# Substitutions in an antibody Fv modelled against an ArsR-family regulator

The target is a bacterial transcriptional regulator of the ArsR family. The modelled site spans two helical segments and their adjoining loops, and the binder is an antibody Fv. All structures and binding effects described here come from computation, not measurement.

Target sequence: METQDAVPALAALAQSTRLNAFRALVQAGPDGMAQGELARCLDVQPATLSFHLQQLEQAGLVHGRRQSRHIYYAADYEGMRRLLAFLTEDCCGGRPEICGDLANHAAECAADDGDGSS

Starting Fv: VH: QVQLQQSGAELVKPGASVKLSCKASGYLSTLDLINWVRQRPEQGLEWIGWIRLSSGNTQYNEKFKGKATLTTDTSSSTAYMQLSRLTSEDSAVYFCARQYLISPFDYWGQGTLVTVSA VL: DIVMTQSPATLSVTPGDRVSLSCRASQSVSSNLHWYQQKSHESPRLLIKYASILESGIPSRFSGSGSGSDFTLSINSVEPEDVGVYYCQNNRHMTATFGAGTKLELK

This is the structural model for those sequences.
């Protein structure tokens, strides 16, 4: 991932509804949340949320899937992993203690994306 | 940190109503939910419902619809639960607990004992 | 409706024992499974969040595992202060459902 990929991803998160949506989807895990449930969680109008989810999806931070009569959204763990890895690459000038556990958490999340659990 | 302070014990007669309070303080989010949980003597935990402190939006366990009514005073960050048409089966400790987005209940009030006695 | 089934209902232990408490969901809850400890005359306390993440301030002898529908709370070496009731809970679909609890008591 390069700066030209990271800036759109960060810009997509730089809005309160989008940030809170992303955080709720991270909490929900790989199965994600139905769009209506997420709107209720965030206390926002469904149409407003739909607009914000499209922006997050275009930035590679979430993905939608149809399941029965509902559209489910989940955090894109590969996208999240790539962004966090880019931000923490060369961790604080070669001093990983400055970044603490952040770099380790990013690596652990990315390693688990394929299993779709926890 | 968040702290939840609940109102004092209540001794009431059958058929009466009681209104319990849960005051939230500390570092609160506009997305915080206050959940209410019943624990009858020597029984487990039963979820009653939640209320969003900022908007007053609610969701109830179907079992408690008509029994419990959740309200909020946004200016004081206080959630209320009114229990109606009390019977001896409503004698219990009632807890409030904080939830952020879809998190677990990380902060709990101390509980309010309600005793319904003729 | 998701039903949470905990077993055993009661577990009698000696300090130093390794113990495992089971929680089974009637359908998949992914990782939306949390564990609480309630000591006598106290409010519940969050122990484990999202199946396996230890809450800040909780002793490292506690751990959680599982995903989907089968979950385990483990206590590596039980201490006398661990006596109490342990509840699992899922909060999927903006609701909450608790198991009936497992009582941990000293033999």
């Amino acid at each position: 991932m390069e700066t030209q990929d990271a800036v759109p991803a960060l810009a997509a998160l730089a809005q309160s509804t989008r940030l809170n949506a992303f955080r709720a989807l991270v909490q929900a895990g790989p199965d994600g949340m139905a769009q209506g449930e997420l709107a209720r969680c965030l206390d926002v109008q469904p149409a407003t949320l739909s607009f914000h989810l499209q922006q997050l999806e275009q930035a590679g931070l979430v993905h939608g899937r149809r399941q029965s009569r509902h559209i489910y959204y989940a955090a894109d763990y590969e996208g999240m992993r790539r962004l966090l890895a880019f931000l923490t690459e060369d961790c604080c000038g070669g001093r990983p203690e400055i970044c603490g556990d952040l770099a380790n958490h990013a690596a652990e999340c990315a390693a688990d994306d394929g299993d779709g659990s926890s | 940190q968040v702290q939840l302070q609940q109102s004092g014990a209540e001794l009431v007669k059958p058929g009466a109503s009681v209104k319990l309070s849960c005051k939230a303080s500390g570092y609160l989010s506009t997305l915080d939910l206050i959940n209410w949980v019943r624990q009858r003597p020597e029984q487990g935990l039963e979820w009653i419902g939640w209320i969003r402190l900022s908007s007053g939006n609610t969701q109830y366990n179907e079992k408690f619809k008509g029994k419990a009514t959740l309200t909020t005073d946004t200016s004081s960050s206080t959630a209320y639960m009114q229990l109606s048409r009390l019977t001896s089966e409503d004698s219990a400790v009632y807890f409030c607990a904080r939830q952020y987005l879809i998190s677990p209940f990380d902060y709990w009030g101390q509980g309010t004992l309600v005793t319904v006695s003729a | 409706d998701i039903v949470m089934t905990q077993s055993p209902a009661t577990l009698s232990v000696t300090p130093g024992d390794r113990v495992s408490l089971s929680c089974r969901a009637s359908q998949s809850v992914s990782s939306n499974l949390h564990w609480y400890q309630q000591k006598s005359h106290e409010s519940p306390r969050l122990l484990i969040k999202y199946a396996s993440i230890l809450e800040s301030g909780i002793p490292s002898r506690f751990s959680g595992s599982g995903s989907g529908s089968d979950f385990t709370l483990s206590i590596n070496s039980v201490e006398p202060e661990d006596v109490g009731v342990y509840y699992c809970q899922n909060n999927r679909h903006m609701t909450a459902t608790f198991g009936a609890g497992t009582k941990l008591e000293l033999k």

Heavy- and light-chain residues carry the prefixes H: and L:, and target residues have none. Numbering is sequential along each chain and follows no antibody scheme.

Initially, CDR-H3 lies against Arg23, Ala24, Gln27, Ala28, Met33 and Cys41. CDR-H1 meets Asn20 and Leu42, CDR-H2 reaches Arg40, Cys41 and Asp43, and the light chain touches Gln27, Asp31, Glu37 and Cys41. Each trial modifies the working design, the best so far, and is compared with it.

## 1. H:Y100F

Removing the hydroxyl from H:Tyr100 in CDR-H3 is expected to help. The tyrosine rests against Arg23 and hydrogen-bonds to it, whereas phenylalanine gives up that bond and makes one from its backbone to Gln27. Neighbouring H:Leu101 also reaches Asn20. The loop may settle better without the hydroxyl, and H:Y100F enters the working design.

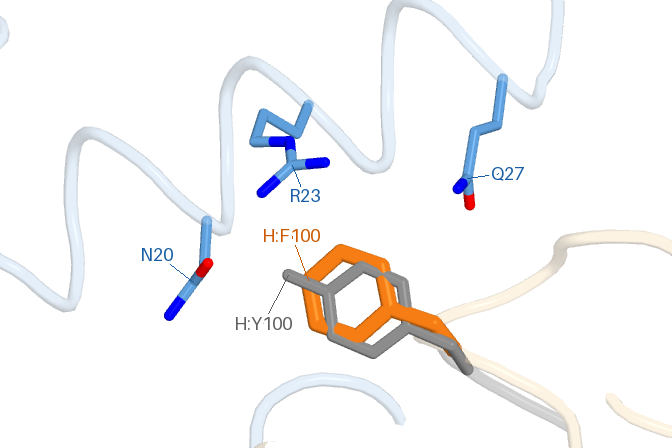
H:Y100F beside Asn20, Arg23 and Gln27, with the old side chain gray, the new one orange and target residues blue. In every panel, a dashed line is a polar contact in that particular model; the text goes by what most predictions agree on, which may be fewer bonds.

## 2. H:L101Q

With H:L101Q in CDR-H3, the design ranks far worse. Leucine fits among Asn20, Arg23, Ala24, Gln27 and Cys41. Glutamine keeps only Cys41 as a packing partner and hydrogen-bonds to the Asn20 backbone, while H:Phe100, H:Ile102 and H:Ser103 lose their backbone bonds to Gln27. A polar amide apparently cannot replace the branched hydrocarbon that seats this loop, so leucine stays.

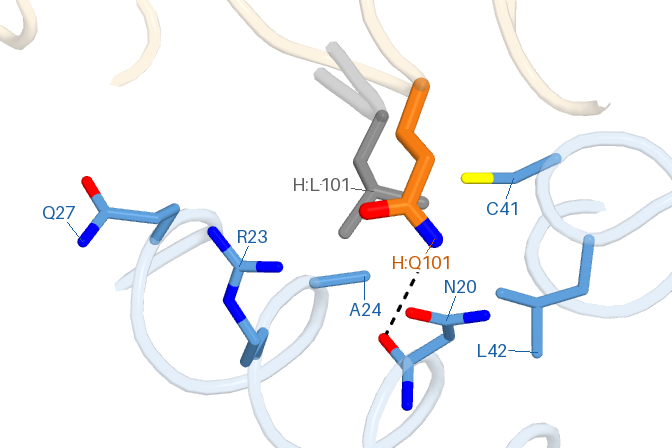
H:L101Q among Asn20, Arg23, Ala24, Gln27, Cys41 and Leu42.

## 3. H:S103E

H:S103E, further along CDR-H3, is expected to hurt. Serine bonds to Gln27 through its backbone; glutamate also bonds to Gln27 and adds a salt bridge with Arg23. However, H:Leu101 loses contact with Arg23 and Ala24, and H:Phe100 loses its bond to Gln27. The charge pair probably costs more in disturbed packing than it returns, and serine is retained.

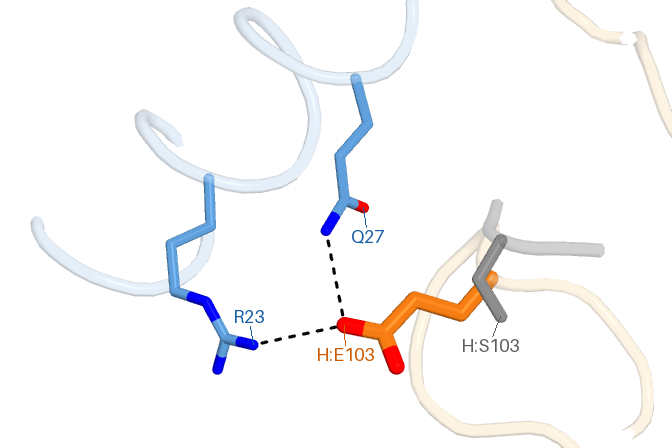
H:S103E with Arg23 and Gln27.

## 4. L:N32Y

The CDR-L1 substitution L:N32Y ranks worse and is discarded. Asparagine touches Ala28 and hydrogen-bonds to the Gln27 backbone, while tyrosine preserves only the Ala28 contact. The short amide seems suited to reaching the target's main chain in a way that a long aromatic side chain is not.

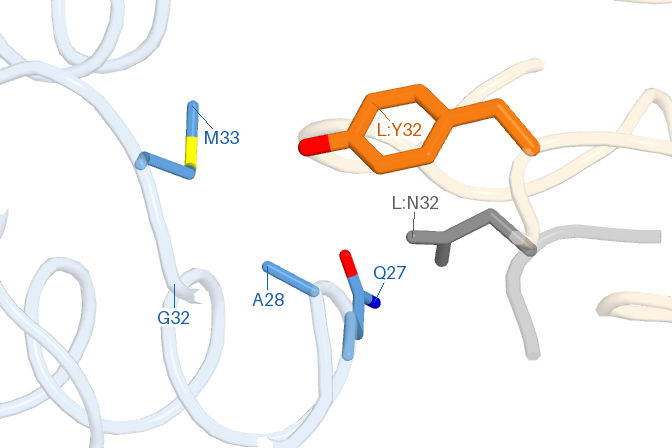
L:N32Y near Gln27, Ala28, Gly32 and Met33.

## 5. H:L101G

H:L101G ranks far worse, and H:Leu101 remains. The variant cannot be placed reliably on the target, so its contacts are unknown. Glycine removes the side chain that fills the space between Asn20, Ala24 and Cys41, and it makes the loop more flexible. Alongside the glutamine result, this suggests a need for nonpolar bulk here.

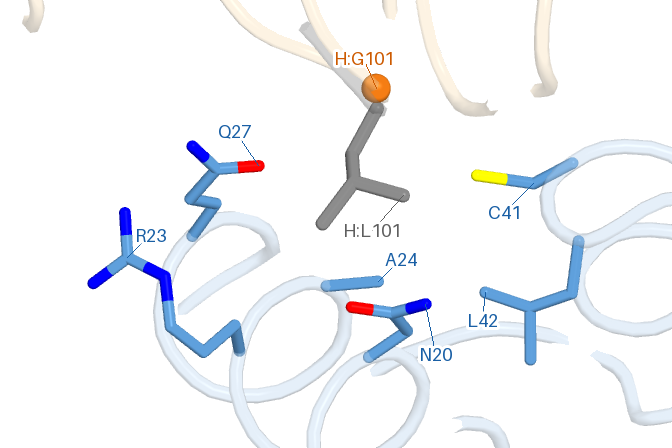
H:L101G with Asn20, Arg23, Ala24, Gln27, Cys41 and Leu42.

## 6. L:Y50F

L:Y50F in CDR-L2 is expected to hurt. Both rings lie against Gln27, but with phenylalanine the backbone bonds from H:Phe100, H:Ile102 and H:Ser103 to Gln27 disappear, and a side-chain bond from H:Ser103 forms instead. The hydroxyl makes no hydrogen bond to the target itself, so it may help indirectly by organizing this region. Tyrosine is kept.

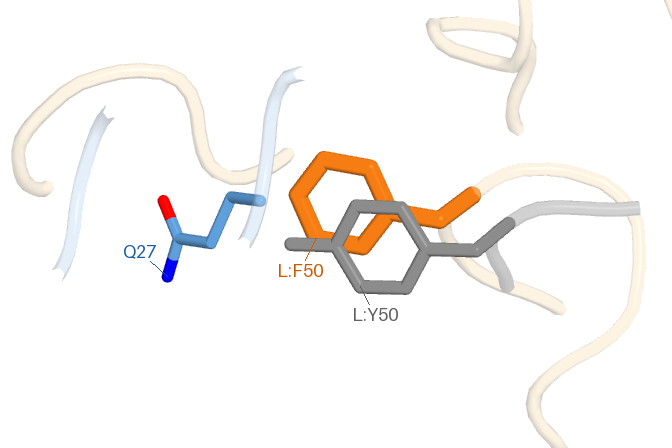
L:Y50F beside Gln27.

## 7. H:L31I/L:I53P

The pair H:L31I/L:I53P ranks about the same and is not adopted. In CDR-H1, leucine touches Asn20 and Leu42, while isoleucine reaches only Asn20. Neither isoleucine nor proline at L:53, in CDR-L2, makes lasting contact with the target. Both substitutions may be tolerated, although opposing effects could cancel.

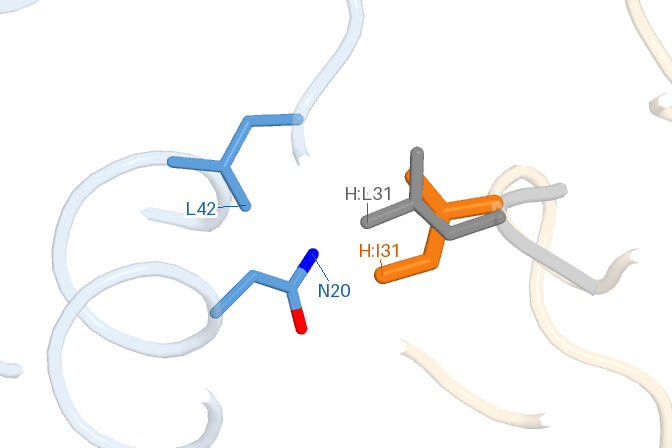
H:L31I with Asn20 and Leu42.

## 8. H:L31Y

Introducing H:L31Y gives a design that ranks better. Tyrosine preserves leucine's contacts with Asn20 and Leu42 and adds a hydrogen bond to Ser16. A ring with a polar tip plausibly suits this mixed surface, covering the nonpolar part while reaching a further polar partner. The substitution joins H:Y100F in the working design.

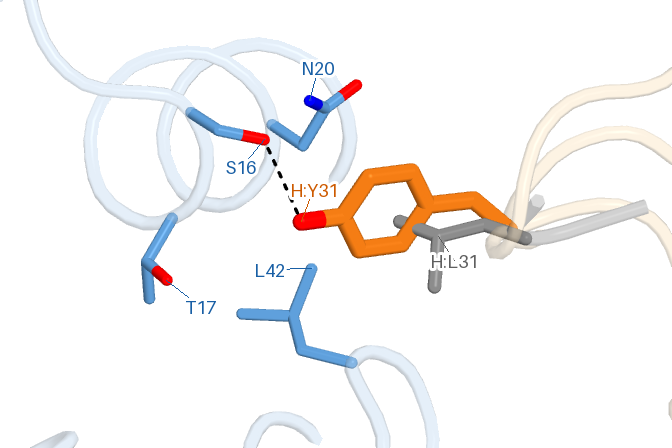
H:L31Y among Ser16, Thr17, Asn20 and Leu42.

## 9. H:L101N/L:M94E

H:L101N/L:M94E ranks far worse, leaving the working design unchanged. Beforehand, H:Leu101 contacts Asn20, Arg23, Ala24 and Cys41, and L:Met94 in CDR-L3 also touches Cys41. Afterwards, the modelled arrangement is too uncertain to interpret. Both substitutions replace nonpolar groups around Cys41 with polar ones, and glutamate may also be repelled by Glu37. Their effects cannot be separated, though the outcome agrees with the earlier losses at H:101.

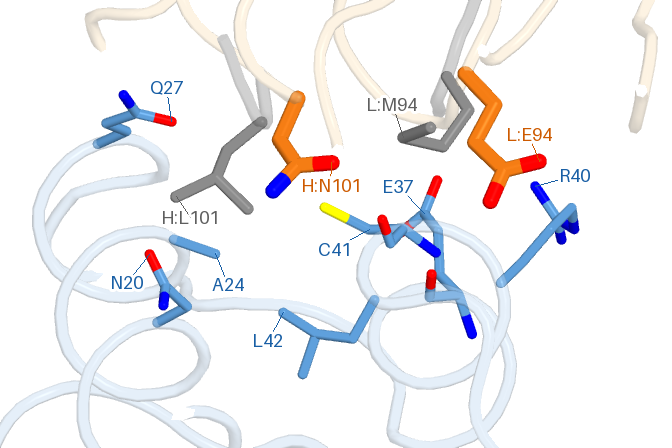
H:L101N/L:M94E laid onto the earlier design's pose, with Asn20, Ala24, Gln27, Glu37, Arg40, Cys41 and Leu42.

## 10. L:H93Y

L:H93Y in CDR-L3 is expected to make little difference. Histidine and tyrosine both hydrogen-bond to Glu37 through their backbone. An interaction made by the main chain can survive an exchange of rings, which probably explains the tolerance. The working design keeps histidine.

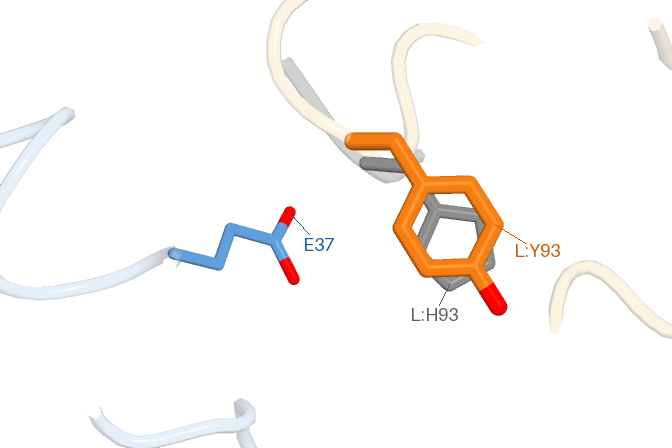
L:H93Y next to Glu37.

## 11. H:L33D/L:S31T

H:L33D/L:S31T ranks better, and both substitutions are carried forward. Position H:33 in CDR-H1 has no persistent target contact before or after. In CDR-L1, serine likewise has none, while threonine grazes Ala28, Gly29 and Pro30.

Elsewhere, L:Met94 gains a backbone bond and packing with Glu37, while H:Tyr31 loses its bond to Ser16 and H:Arg52 its bond to the Arg40 backbone. A small shift of the interface may be responsible, but the contacts give no clear explanation, and neither substitution can be credited alone.

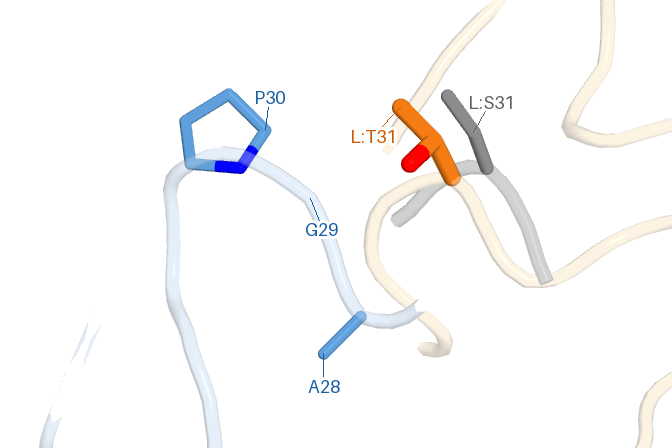
L:S31T beside Ala28, Gly29 and Pro30.

## 12. H:S103N/L:H93Y

The combination H:S103N/L:H93Y ranks far worse and is dropped. H:Ser103 now only brushes Gln27, whereas asparagine lies against it and bonds to it through the backbone. L:Tyr93 preserves histidine's backbone bond to Glu37. Although H:Leu101 gains contact with Gln27, H:Phe100 and L:Asn32 lose their bonds to that residue, and L:Ser30 no longer rests against Asp31.

L:H93Y alone was neutral in an earlier working design, so crowding by H:Asn103 is the likelier cause. This fits the glutamate result, but asparagine is not tested separately.

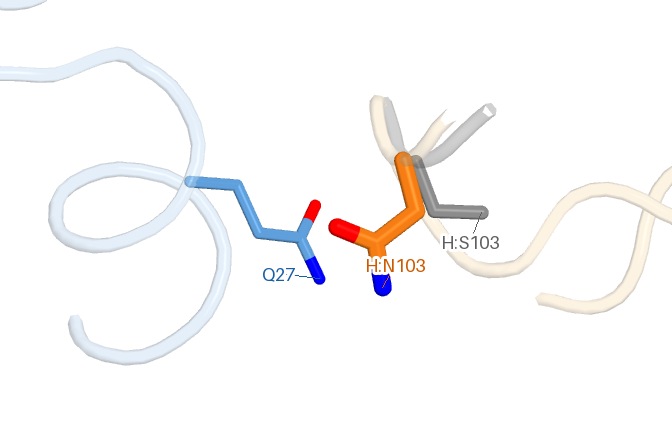
H:S103N beside Gln27.

## 13. H:I102P

H:I102P in CDR-H3 is expected to hurt severely, and isoleucine stays. Isoleucine nestles against Gln27, Ala28 and Met33 and bonds to Gln27 through its backbone. The proline variant yields no dependable model of the complex. Proline lacks a backbone NH, restricts loop geometry and has less reach, any of which could undermine this fit.

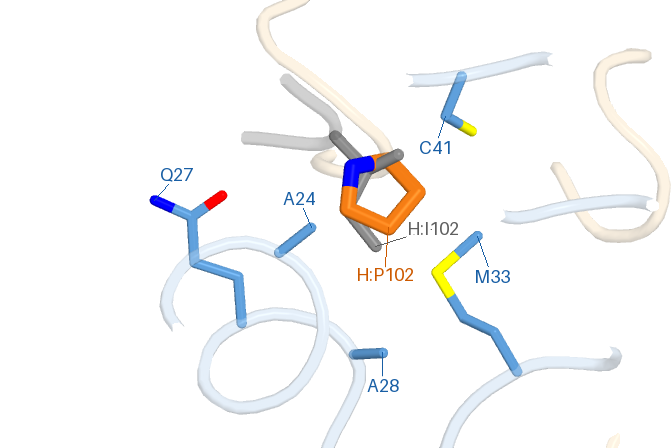
H:I102P among Ala24, Gln27, Ala28, Met33 and Cys41.

## 14. H:S55I

With H:S55I in CDR-H2, the design ranks worse, so serine is retained. Serine only skims Asp43, while isoleucine presses against it, and L:Met94 loses its backbone bond and packing with Glu37. Covering a carboxylate with hydrocarbon may displace water without supplying a polar partner, making the added contact unfavorable.

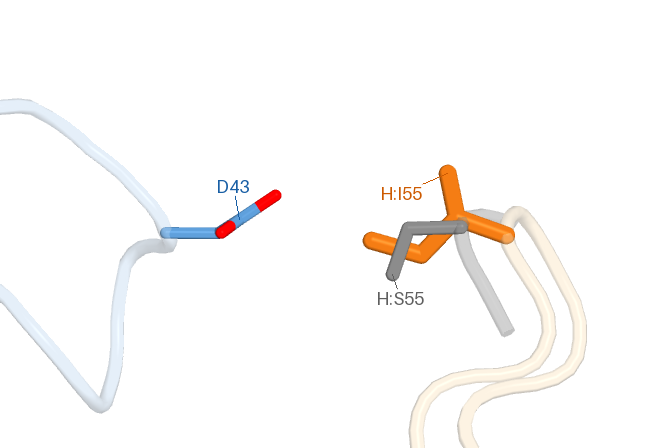
H:S55I beside Asp43.

## 15. L:S52I

L:S52I in CDR-L2 leaves the ranking essentially unchanged and is not adopted. Serine makes no sustained target contact, and isoleucine has only a glancing one with Asp112, near the target's C terminus. The position seems too peripheral for the added bulk to matter.

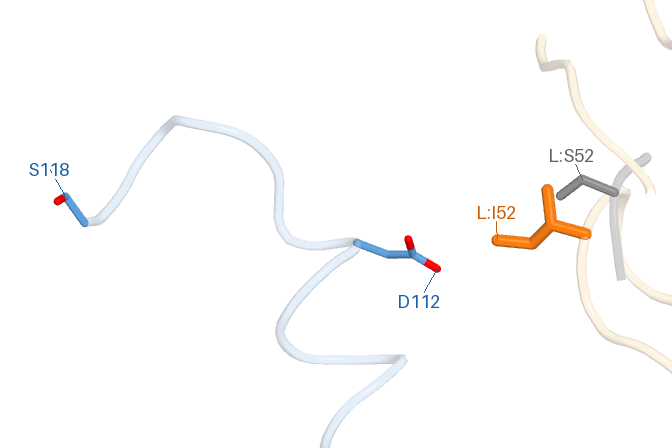
L:S52I with Asp112 and Ser118.

## The final design

The best design overall comes from trial 11 and carries H:L31Y/H:L33D/H:Y100F/L:S31T. It ranks far better than the starting Fv, and its interface is predicted with confidence.

Final Fv: VH: QVQLQQSGAELVKPGASVKLSCKASGYLSTYDDINWVRQRPEQGLEWIGWIRLSSGNTQYNEKFKGKATLTTDTSSSTAYMQLSRLTSEDSAVYFCARQFLISPFDYWGQGTLVTVSA VL: DIVMTQSPATLSVTPGDRVSLSCRASQSVSTNLHWYQQKSHESPRLLIKYASILESGIPSRFSGSGSGSDFTLSINSVEPEDVGVYYCQNNRHMTATFGAGTKLELK

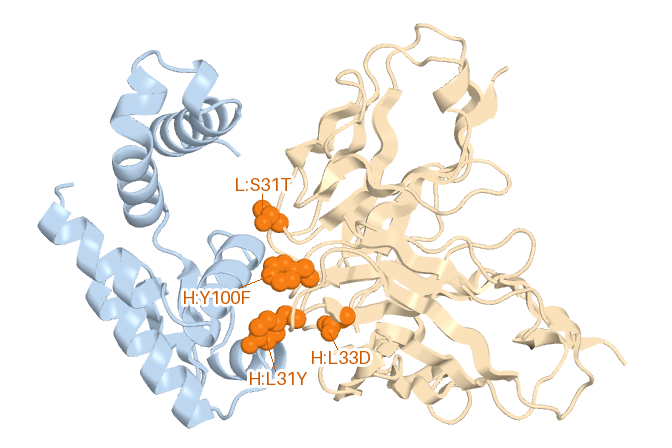
The whole final complex, with the target pale blue, the binder pale orange and side chains that differ from the start as orange spheres.

## What the target wants from a binder

The predictions favor a nonpolar CDR-H3 core. Leucine at H:101 fits among Asn20, Arg23, Ala24 and Cys41, and isoleucine at H:102 covers Gln27, Ala28 and Met33. Phenylalanine is preferred to tyrosine at H:100, where it lies against Arg23 in the final model, and H:103 does best as a small serine.

Gln27 is the central polar partner. It bonds to the CDR-H3 backbone, offers its own backbone to asparagine at L:32 and rests against tyrosine at L:50, whose hydroxyl is worth keeping. Around this centre, the models favor tyrosine at H:31 against Asn20 and Leu42, and H:L33D/L:S31T as a pair. They also retain L:Met94 beside Glu37, Arg40 and Cys41, a backbone bond from L:93 to Glu37, and bonds from H:Arg52, H:Asn57 and L:Ser30 to Cys41, Asp43 and Asp31, respectively.

The predictions argue against polar residues or glycine at H:101, proline at H:102, larger polar side chains at H:103, tyrosine at L:32 and hydrophobic bulk against Asp43. A new salt bridge or hydrogen bond is not expected to improve binding if it disturbs the seating of H:Leu101 or the bonds around Gln27.